# Minibinder substitutions against a RelE/ParE family toxin

The target was a type II toxin-antitoxin system RelE/ParE family toxin from the Rhizobium/Agrobacterium group.

Target sequence: MPYEVVRHPLVKSDLLNITIFIGEYAGYDLAEAKIEQIEKTLHSLTDFPHIGNRRDEIYKDLRIAISAEKAVICFTVNDETMSIFIVCISYAGADWQARVKERG

Starting binder sequence: PSDDEIYDEFEKILFNNQNSKEFVKKVEKLINKAKSSALRLLLRLARLIFYNKDYESSSSSSSSSSEDEEDDTYELILKLFRRMRRKQ

Folding the sequences together gives this model.
């Protein structure tokens, strides 16, 4: 049974800011490709919720997955509710550890 | 159909108060027709935002309906829409 993906309210802003950053700096062809790759990784979590690397030292049960070469998807998995909580998405060296500590 | 016509159709979809599933289906059809990367990116991001619900932390105070969060989502998409259309 697939897991439900739920997102922190600020993930919408993360995605918008990543889109604008790549589109304005490197062009919208690249931005479309990177957003598509991020979308695919997010969708794959419903079937494979335990992928990525554990970083419990930053936040309990934290996992990170790399997407689109430079995107860090930070999430936690709740096996009791069969759900995944997306804490933040950062791109190109944005400080995802600070975001996780603030939002988590 | 031209990309301008697709922008116009997307705007109509935004204002028709559709549920998330209907929104996503209509946007997917437009993605398949769009020729510019900027338009496809707008459509893909809109689909991605509406595909999954946001996590909700309830407060214990008297609250209004959850429609306020949907308004915030539409506002973000409209902001991107205006930005992308200027770049076309």
């Amino acid at each position: 049974m697939p897991y439900e993906v739920v997102r922190h309210p600020l993930v919408k802003s993360d995605l918008l800011n990543i889109t604008i950053f790549i589109g304005e700096y490197a062009g919208y062809d690249l931005a479309e490709a990177k957003i598509e790759q991020i979308e695919k990784t997010l969708h794959s979590l419903t079937d494979f919720p335990h992928i990525g690397n554990r970083r419990d030292e930053i936040y309990k049960d934290l996992r990170i997955a790399i997407s689109a070469e430079k995107a860090v998807i930070c999430f936690t998995v709740n096996d009791e509710t069969m759900s995944i909580f997306i804490v933040c998405i950062s791109y190109a060296g944005a400080d995802w550890q600070a975001r996780v500590k603030e939002r988590g | 159909p031209s990309d301008d016509e697709i922008y116009d159709e997307f705007e109509k979809i935004l204002f028709n108060n559709q549920n998330s599933k209907e929104f996503v289906k209509k946007v997917e059809k437009l993605i398949n027709k769009a020729k510019s990367s900027a338009l496809r990116l707008l459509l893909r991001l809109a689909r991605l935002i509406f595909y999954n619900k946001d996590y909700e932390s309830s407060s214990s105070s008297s609250s209004s309906s959850s429609e306020d969060e949907e308004d915030d989502t539409y506002e973000l998409i409209l902001k991107l829409f205006r930005r992308m259309r200027r770049k076309q």

All structures and binding outcomes here were predicted by computer, and none was measured.

1. Tryptophan in place of Tyr51, in binder helix 3, gave a far better predicted binder than the starting design. Tyrosine had rested against the target's His43, whereas tryptophan also reached Val5, Leu42 and Thr46. Its larger ring probably covered nonpolar surface that tyrosine had left exposed. This variant became the running best.

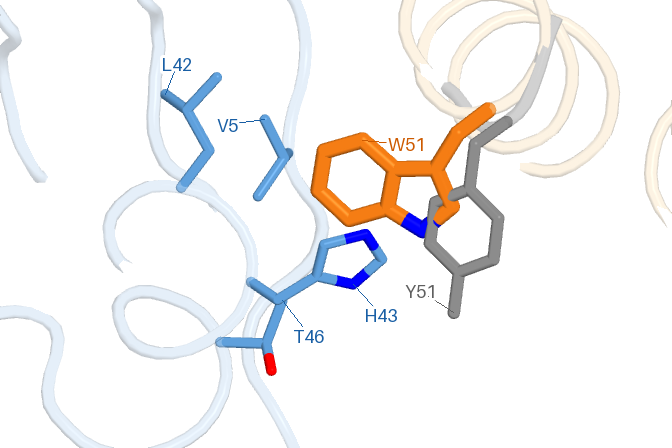
Tryptophan (orange) in place of Tyr51 (gray), with target Val5, Leu42, His43 and Thr46 (blue). Each close-up shows one of several predicted models, with close polar atoms joined by dashes; the description keeps to bonds found in a majority of the models.

2. With lysine in place of Leu41 in helix 3, plus phenylalanine in place of Glu70 and glutamate in place of Asp71 in helix 4, the design was much less likely to bind, by the model. Leu41 had nestled among target Thr19, Tyr28, Ala31, Glu32 and Ile35, while the other two positions had no consistent contact. Burying a charge at 41 was a plausible cause, but it was not tested alone and the variant could not be placed reliably on the target. The running best stood.

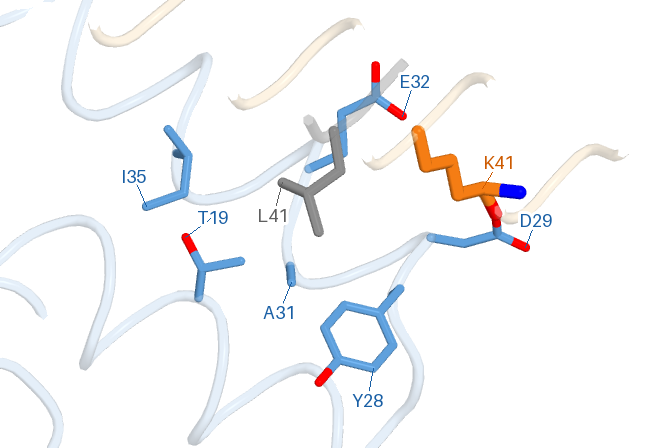
Lysine in place of Leu41, with target Thr19, Tyr28, Ala31, Glu32 and Ile35.

3. Phenylalanine in place of Leu48, in helix 3, was expected to hurt greatly and was dropped. Leucine had touched target Leu15, Glu39 and Leu42, and the ring exchanged Glu39 for Arg7. The binder's Leu45 also lost target Leu15 and Leu16, and its Trp51 lost target Leu42, suggesting that the rigid ring wedged its neighbors away.

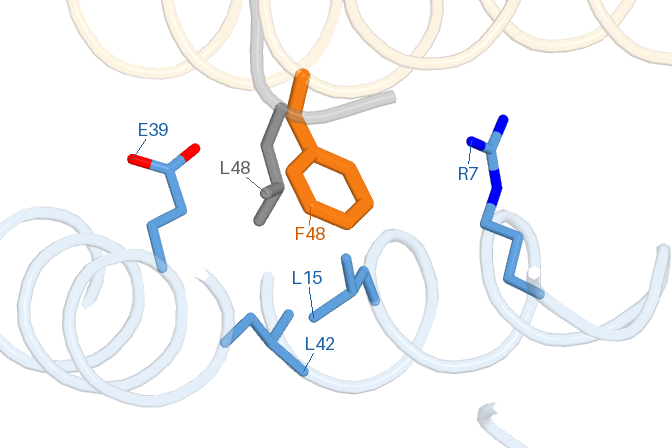
Phenylalanine in place of Leu48, with target Arg7, Leu15, Glu39 and Leu42.

4. Histidine in place of Arg44 and arginine in place of Ser59 in helix 3, with tryptophan in place of Thr73 in helix 4, made a much poorer predicted binder. His44 still touched target Glu32 but lacked arginine's salt bridges to Glu32 and Glu36. Trp73 leaned on target Lys12 where threonine had hydrogen-bonded, and binder Leu76 lost that lysine. Position 59 had no lasting contact either way. The missing polar interactions may have mattered, though no substitution was isolated. None was kept.

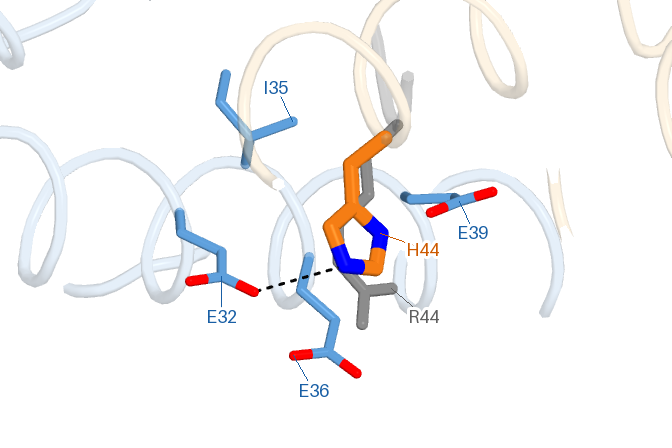
Histidine in place of Arg44, with target Glu32, Ile35, Glu36 and Glu39.

5. Methionine in place of Asn52, in helix 3, was expected to help, and it joined the running best. Asparagine had only grazed target Val5 and Arg7, while methionine settled against both, probably because a longer, nonpolar side chain suited the valine and the arginine's hydrocarbon stem. Next door, binder Lys53 gained a salt bridge to target Glu4 and a backbone hydrogen bond to Val5, although binder Ser37 no longer lay against target Tyr28.

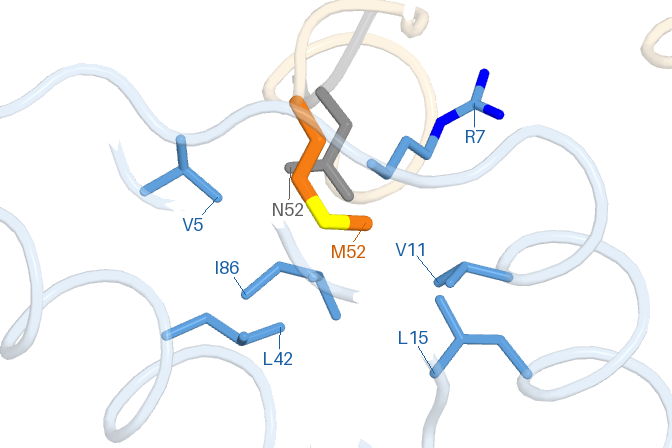
Methionine in place of Asn52, with target Val5, Arg7, Val11, Leu15, Leu42 and Ile86.

6. A variant with histidine in place of Arg40 and valine in place of Ile49 in helix 3, and alanine in place of Glu69 in helix 4, was a poorer predicted binder and was set aside. The salt bridge from position 40 to target Glu32 became a hydrogen bond, and that from 69 to target Lys12 disappeared. Val49 kept isoleucine's contacts with target Arg7 and Lys12. Weaker charge pairing was one possible explanation, but the effects could not be separated here.

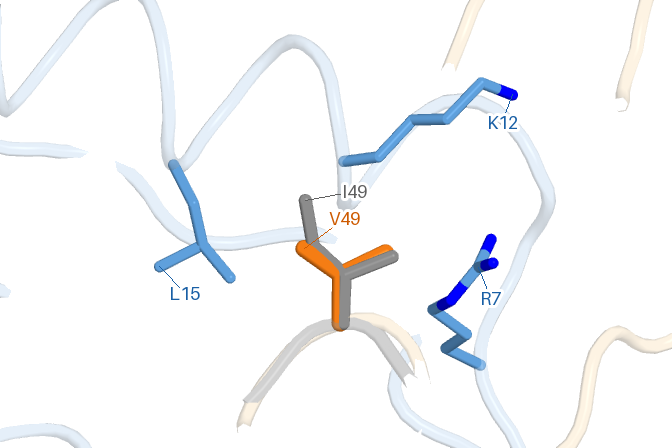
Valine in place of Ile49, with target Arg7, Lys12 and Leu15.

7. Glutamine in place of Arg47 and serine in place of Asp54 in helix 3, together with lysine in place of Leu80 in helix 4, made binding less likely, by the model. Salt bridges from 47 to target Glu39 and from 54 to target Arg7 faded to glancing contacts. Lys80 met target Ile20 instead of Leu16 and Thr19. Either the lost bridges or a charge beside nonpolar surface could have been responsible. The running best was unchanged.

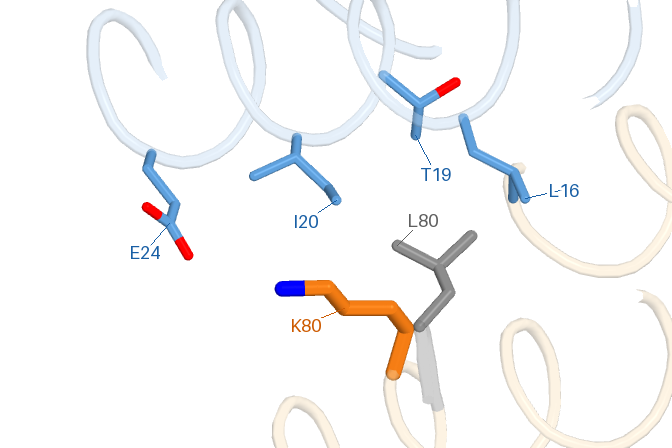
Lysine in place of Leu80, with target Leu16, Thr19, Ile20 and Glu24.

8. Methionine in place of Leu48 left predicted binding about the same and was not adopted. It touched target Leu15, Glu39 and Leu42, as leucine had. A flexible nonpolar chain could apparently fit a space that suited phenylalanine's ring poorly.

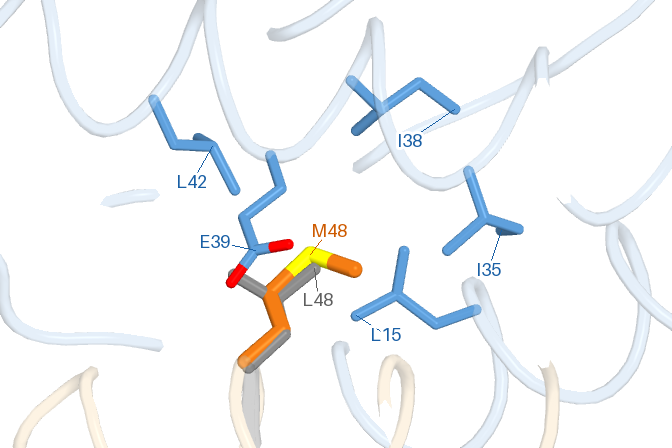
Methionine in place of Leu48, with target Leu15, Ile35, Ile38, Glu39 and Leu42.

9. Lysine in place of Arg47 was expected neither to help nor to hurt, so the running best retained arginine. Both formed a salt bridge with target Glu39, which suggested that the positive charge mattered more than the group carrying it.

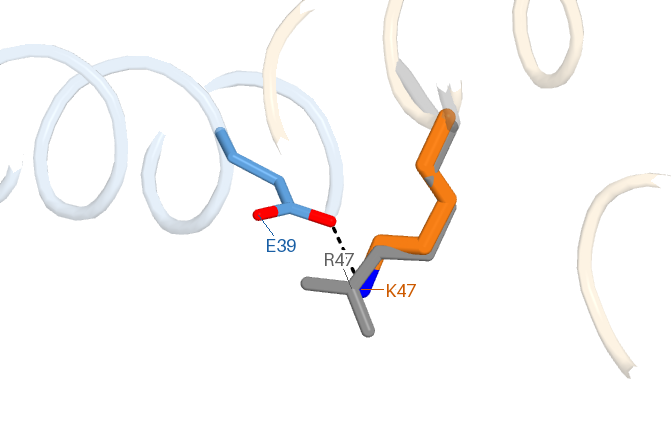
Lysine in place of Arg47, with target Glu39.

10. Alanine in place of Glu69, this time alone, made no appreciable difference to predicted binding and was not kept. The salt bridge to target Lys12 vanished, so it appeared dispensable, though contacts also shifted elsewhere. This pointed to the substitutions at binder positions 40 or 49 as likelier causes of the decline in variant 6.

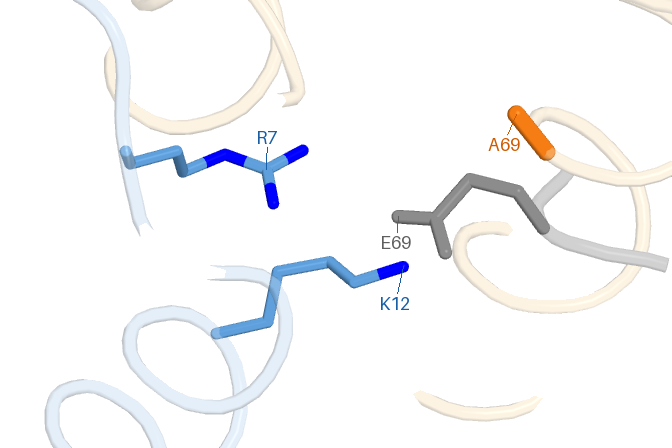
Alanine in place of Glu69, with target Arg7 and Lys12.

11. Leucine in place of Arg47 produced a poorer predicted binder and was discarded. The salt bridge to target Glu39 was lost, and leucine found no stable contact to replace it. Since lysine had been tolerated, this supported the value of a positive charge facing that glutamate.

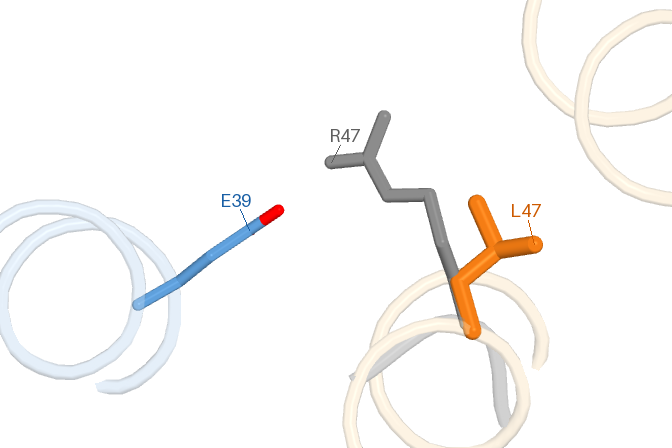
Leucine in place of Arg47, with target Glu39.

12. With methionine in place of Lys53, in helix 3, the design was more likely to bind, by the model, and became the running best. Lysine had made a salt bridge to target Glu4, touched Val6 and formed backbone hydrogen bonds with Val5 and Arg7, whereas methionine only brushed Arg7. Binder Met52 shifted from target Val5 to Val11, binder Ser37 regained target Tyr28, and binder Ile49 and Asp54 lost their polar links to target Arg7. These changes, mostly losses, did not explain the gain.

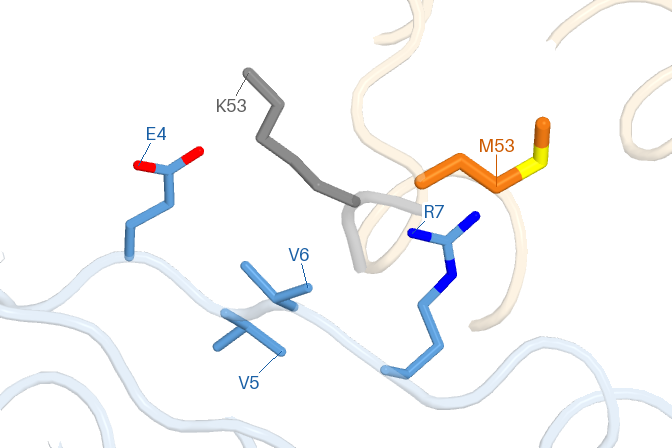
Methionine in place of Lys53, with target Glu4, Val5, Val6 and Arg7.

13. Leucine in place of Ile49 gave a comparable predicted binder and was not carried forward. Leucine kept the contact with target Lys12 and added Leu15, while binder Glu69 and Thr73 gained hydrogen bonds to that lysine. The site seemed to accept either isomer, with no evident benefit from the extra contacts.

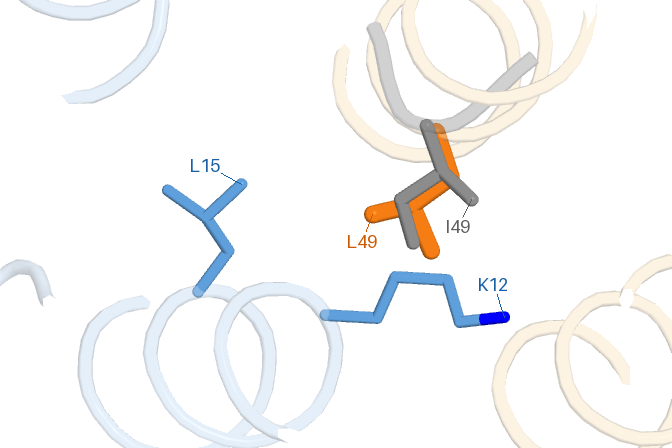
Leucine in place of Ile49, with target Lys12 and Leu15.

14. Glutamate in place of Arg40, arginine in place of Leu48 and asparagine in place of Asp54, all in helix 3, were together expected to hurt severely and were dropped. No dependable complex was predicted, leaving only the earlier contacts as a guide. Glu40 might have repelled target Glu32, arginine's former partner, and Arg48 would have brought a charge against target Leu15 and Leu42. Asp54 had no persistent contact by then. The loss could not be assigned to any one substitution.

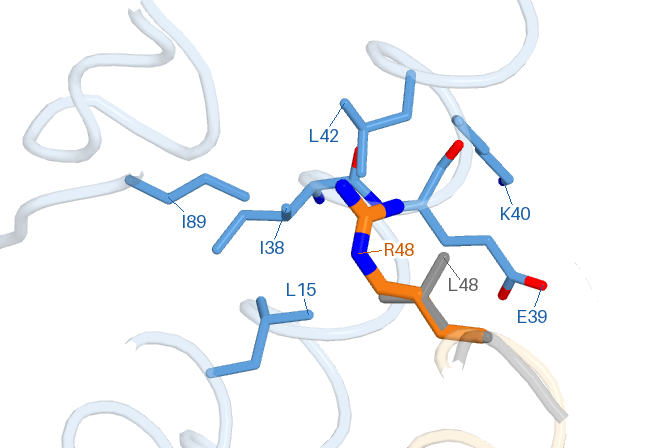
Arginine in place of Leu48, laid onto the earlier design's pose, with target Leu15, Ile38, Glu39 and Leu42.

15. Lysine in place of Arg47 in helix 3, with methionine in place of Leu76 and tyrosine in place of Leu80 in helix 4, yielded a better predicted binder, and all three entered the running best. Lys47 preserved the bridge to target Glu39, and Met76 kept target Lys12 and Leu16. Where Leu80 had by then touched only target Leu16, tyrosine also covered Thr19 and Ile20, although binder Lys87 lost target Tyr28. Lys47 had been neutral earlier, so the helix 4 pair probably supplied the gain, but neither was tested alone.

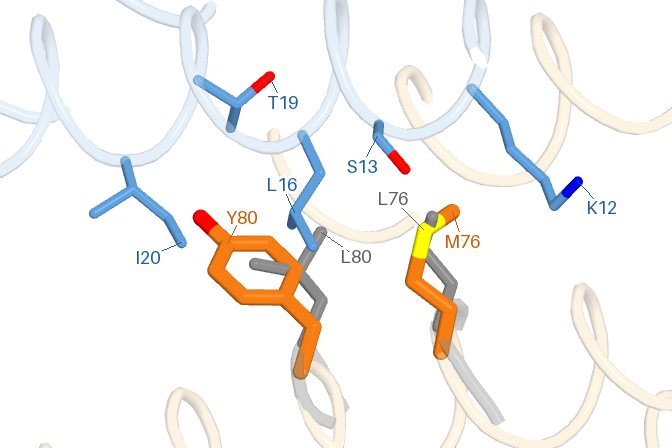
Methionine in place of Leu76 and tyrosine in place of Leu80, with target Lys12, Ser13, Leu16, Thr19 and Ile20.

16. Serine in place of Glu56, in helix 3, left the design about as likely to bind, by the model. Neither side chain made regular contact with the target, which probably explained the indifference. The running best kept glutamate.

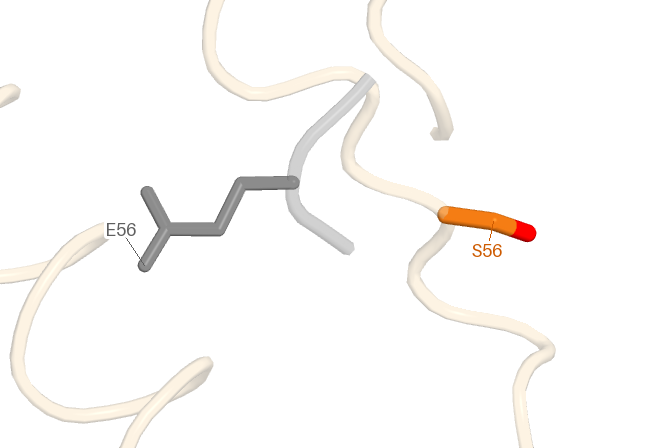
Serine in place of Glu56, with the old binder laid onto the new pose and no target residue near enough to draw.

17. Methionine in place of Ala38, in helix 3, was expected to hurt and was not kept. Both residues lay against target Tyr28, so the contacts offered no clear reason. There may have been room for only a small side chain beside that ring.

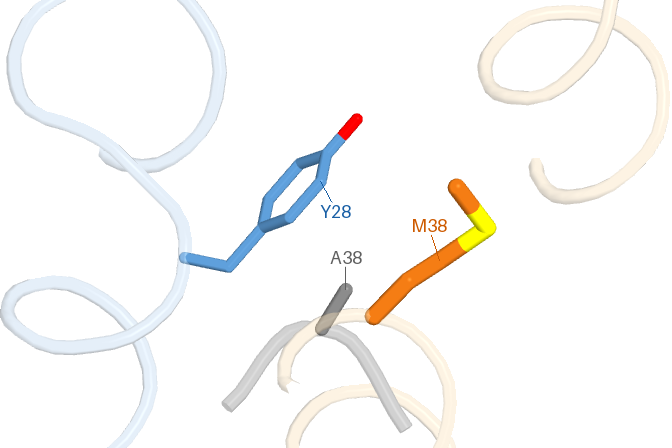
Methionine in place of Ala38, with target Tyr28.

The best design overall was variant 15, a far better predicted binder than the start, with a confidently modelled interface. Its accumulated substitutions were Lys47, Trp51, Met52, Met53, Met76 and Tyr80.

Final binder sequence: PSDDEIYDEFEKILFNNQNSKEFVKKVEKLINKAKSSALRLLLRLAKLIFWMMDYESSSSSSSSSSEDEEDDTYEMILKYFRRMRRKQ

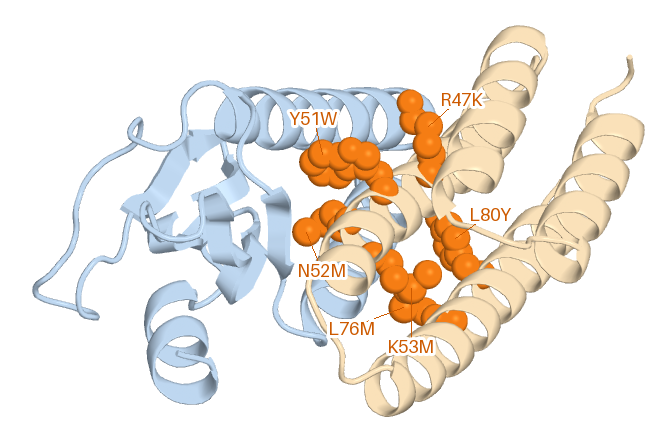
The final complex, with the target in pale blue, the binder in pale orange and side chains that differ from the start as orange spheres.

For this target, the predictions favored a nonpolar face on binder helix 3, with Leu41, Leu45 and Leu48 covering the surface around target Leu15, Leu16, Thr19, Ile35 and Leu42. Binder position 48 accepted leucine or methionine, and 49 isoleucine or leucine. The largest gain from one substitution came from tryptophan at 51, spanning target Val5, Leu42, His43 and Thr46. Methionine was preferred at binder positions 52 and 53, near target Arg7, though the reason at 53 was unclear. On helix 4, Met76 and Tyr80 were favored in combination over the patch around target Leu16 and Ile20.

Beside this core, the predictions favored positive charges opposite the target's Glu32, Glu36 and Glu39. The binder supplied arginine at 40 and 44 and either arginine or lysine at 47, the only one of these positions tested alone. The choices to avoid were phenylalanine at 48, a side chain as large as methionine at 38 and loss of the charge at 47. On the weaker evidence of combined substitutions, the predictions also disfavored charged residues at 41, 48 and 80.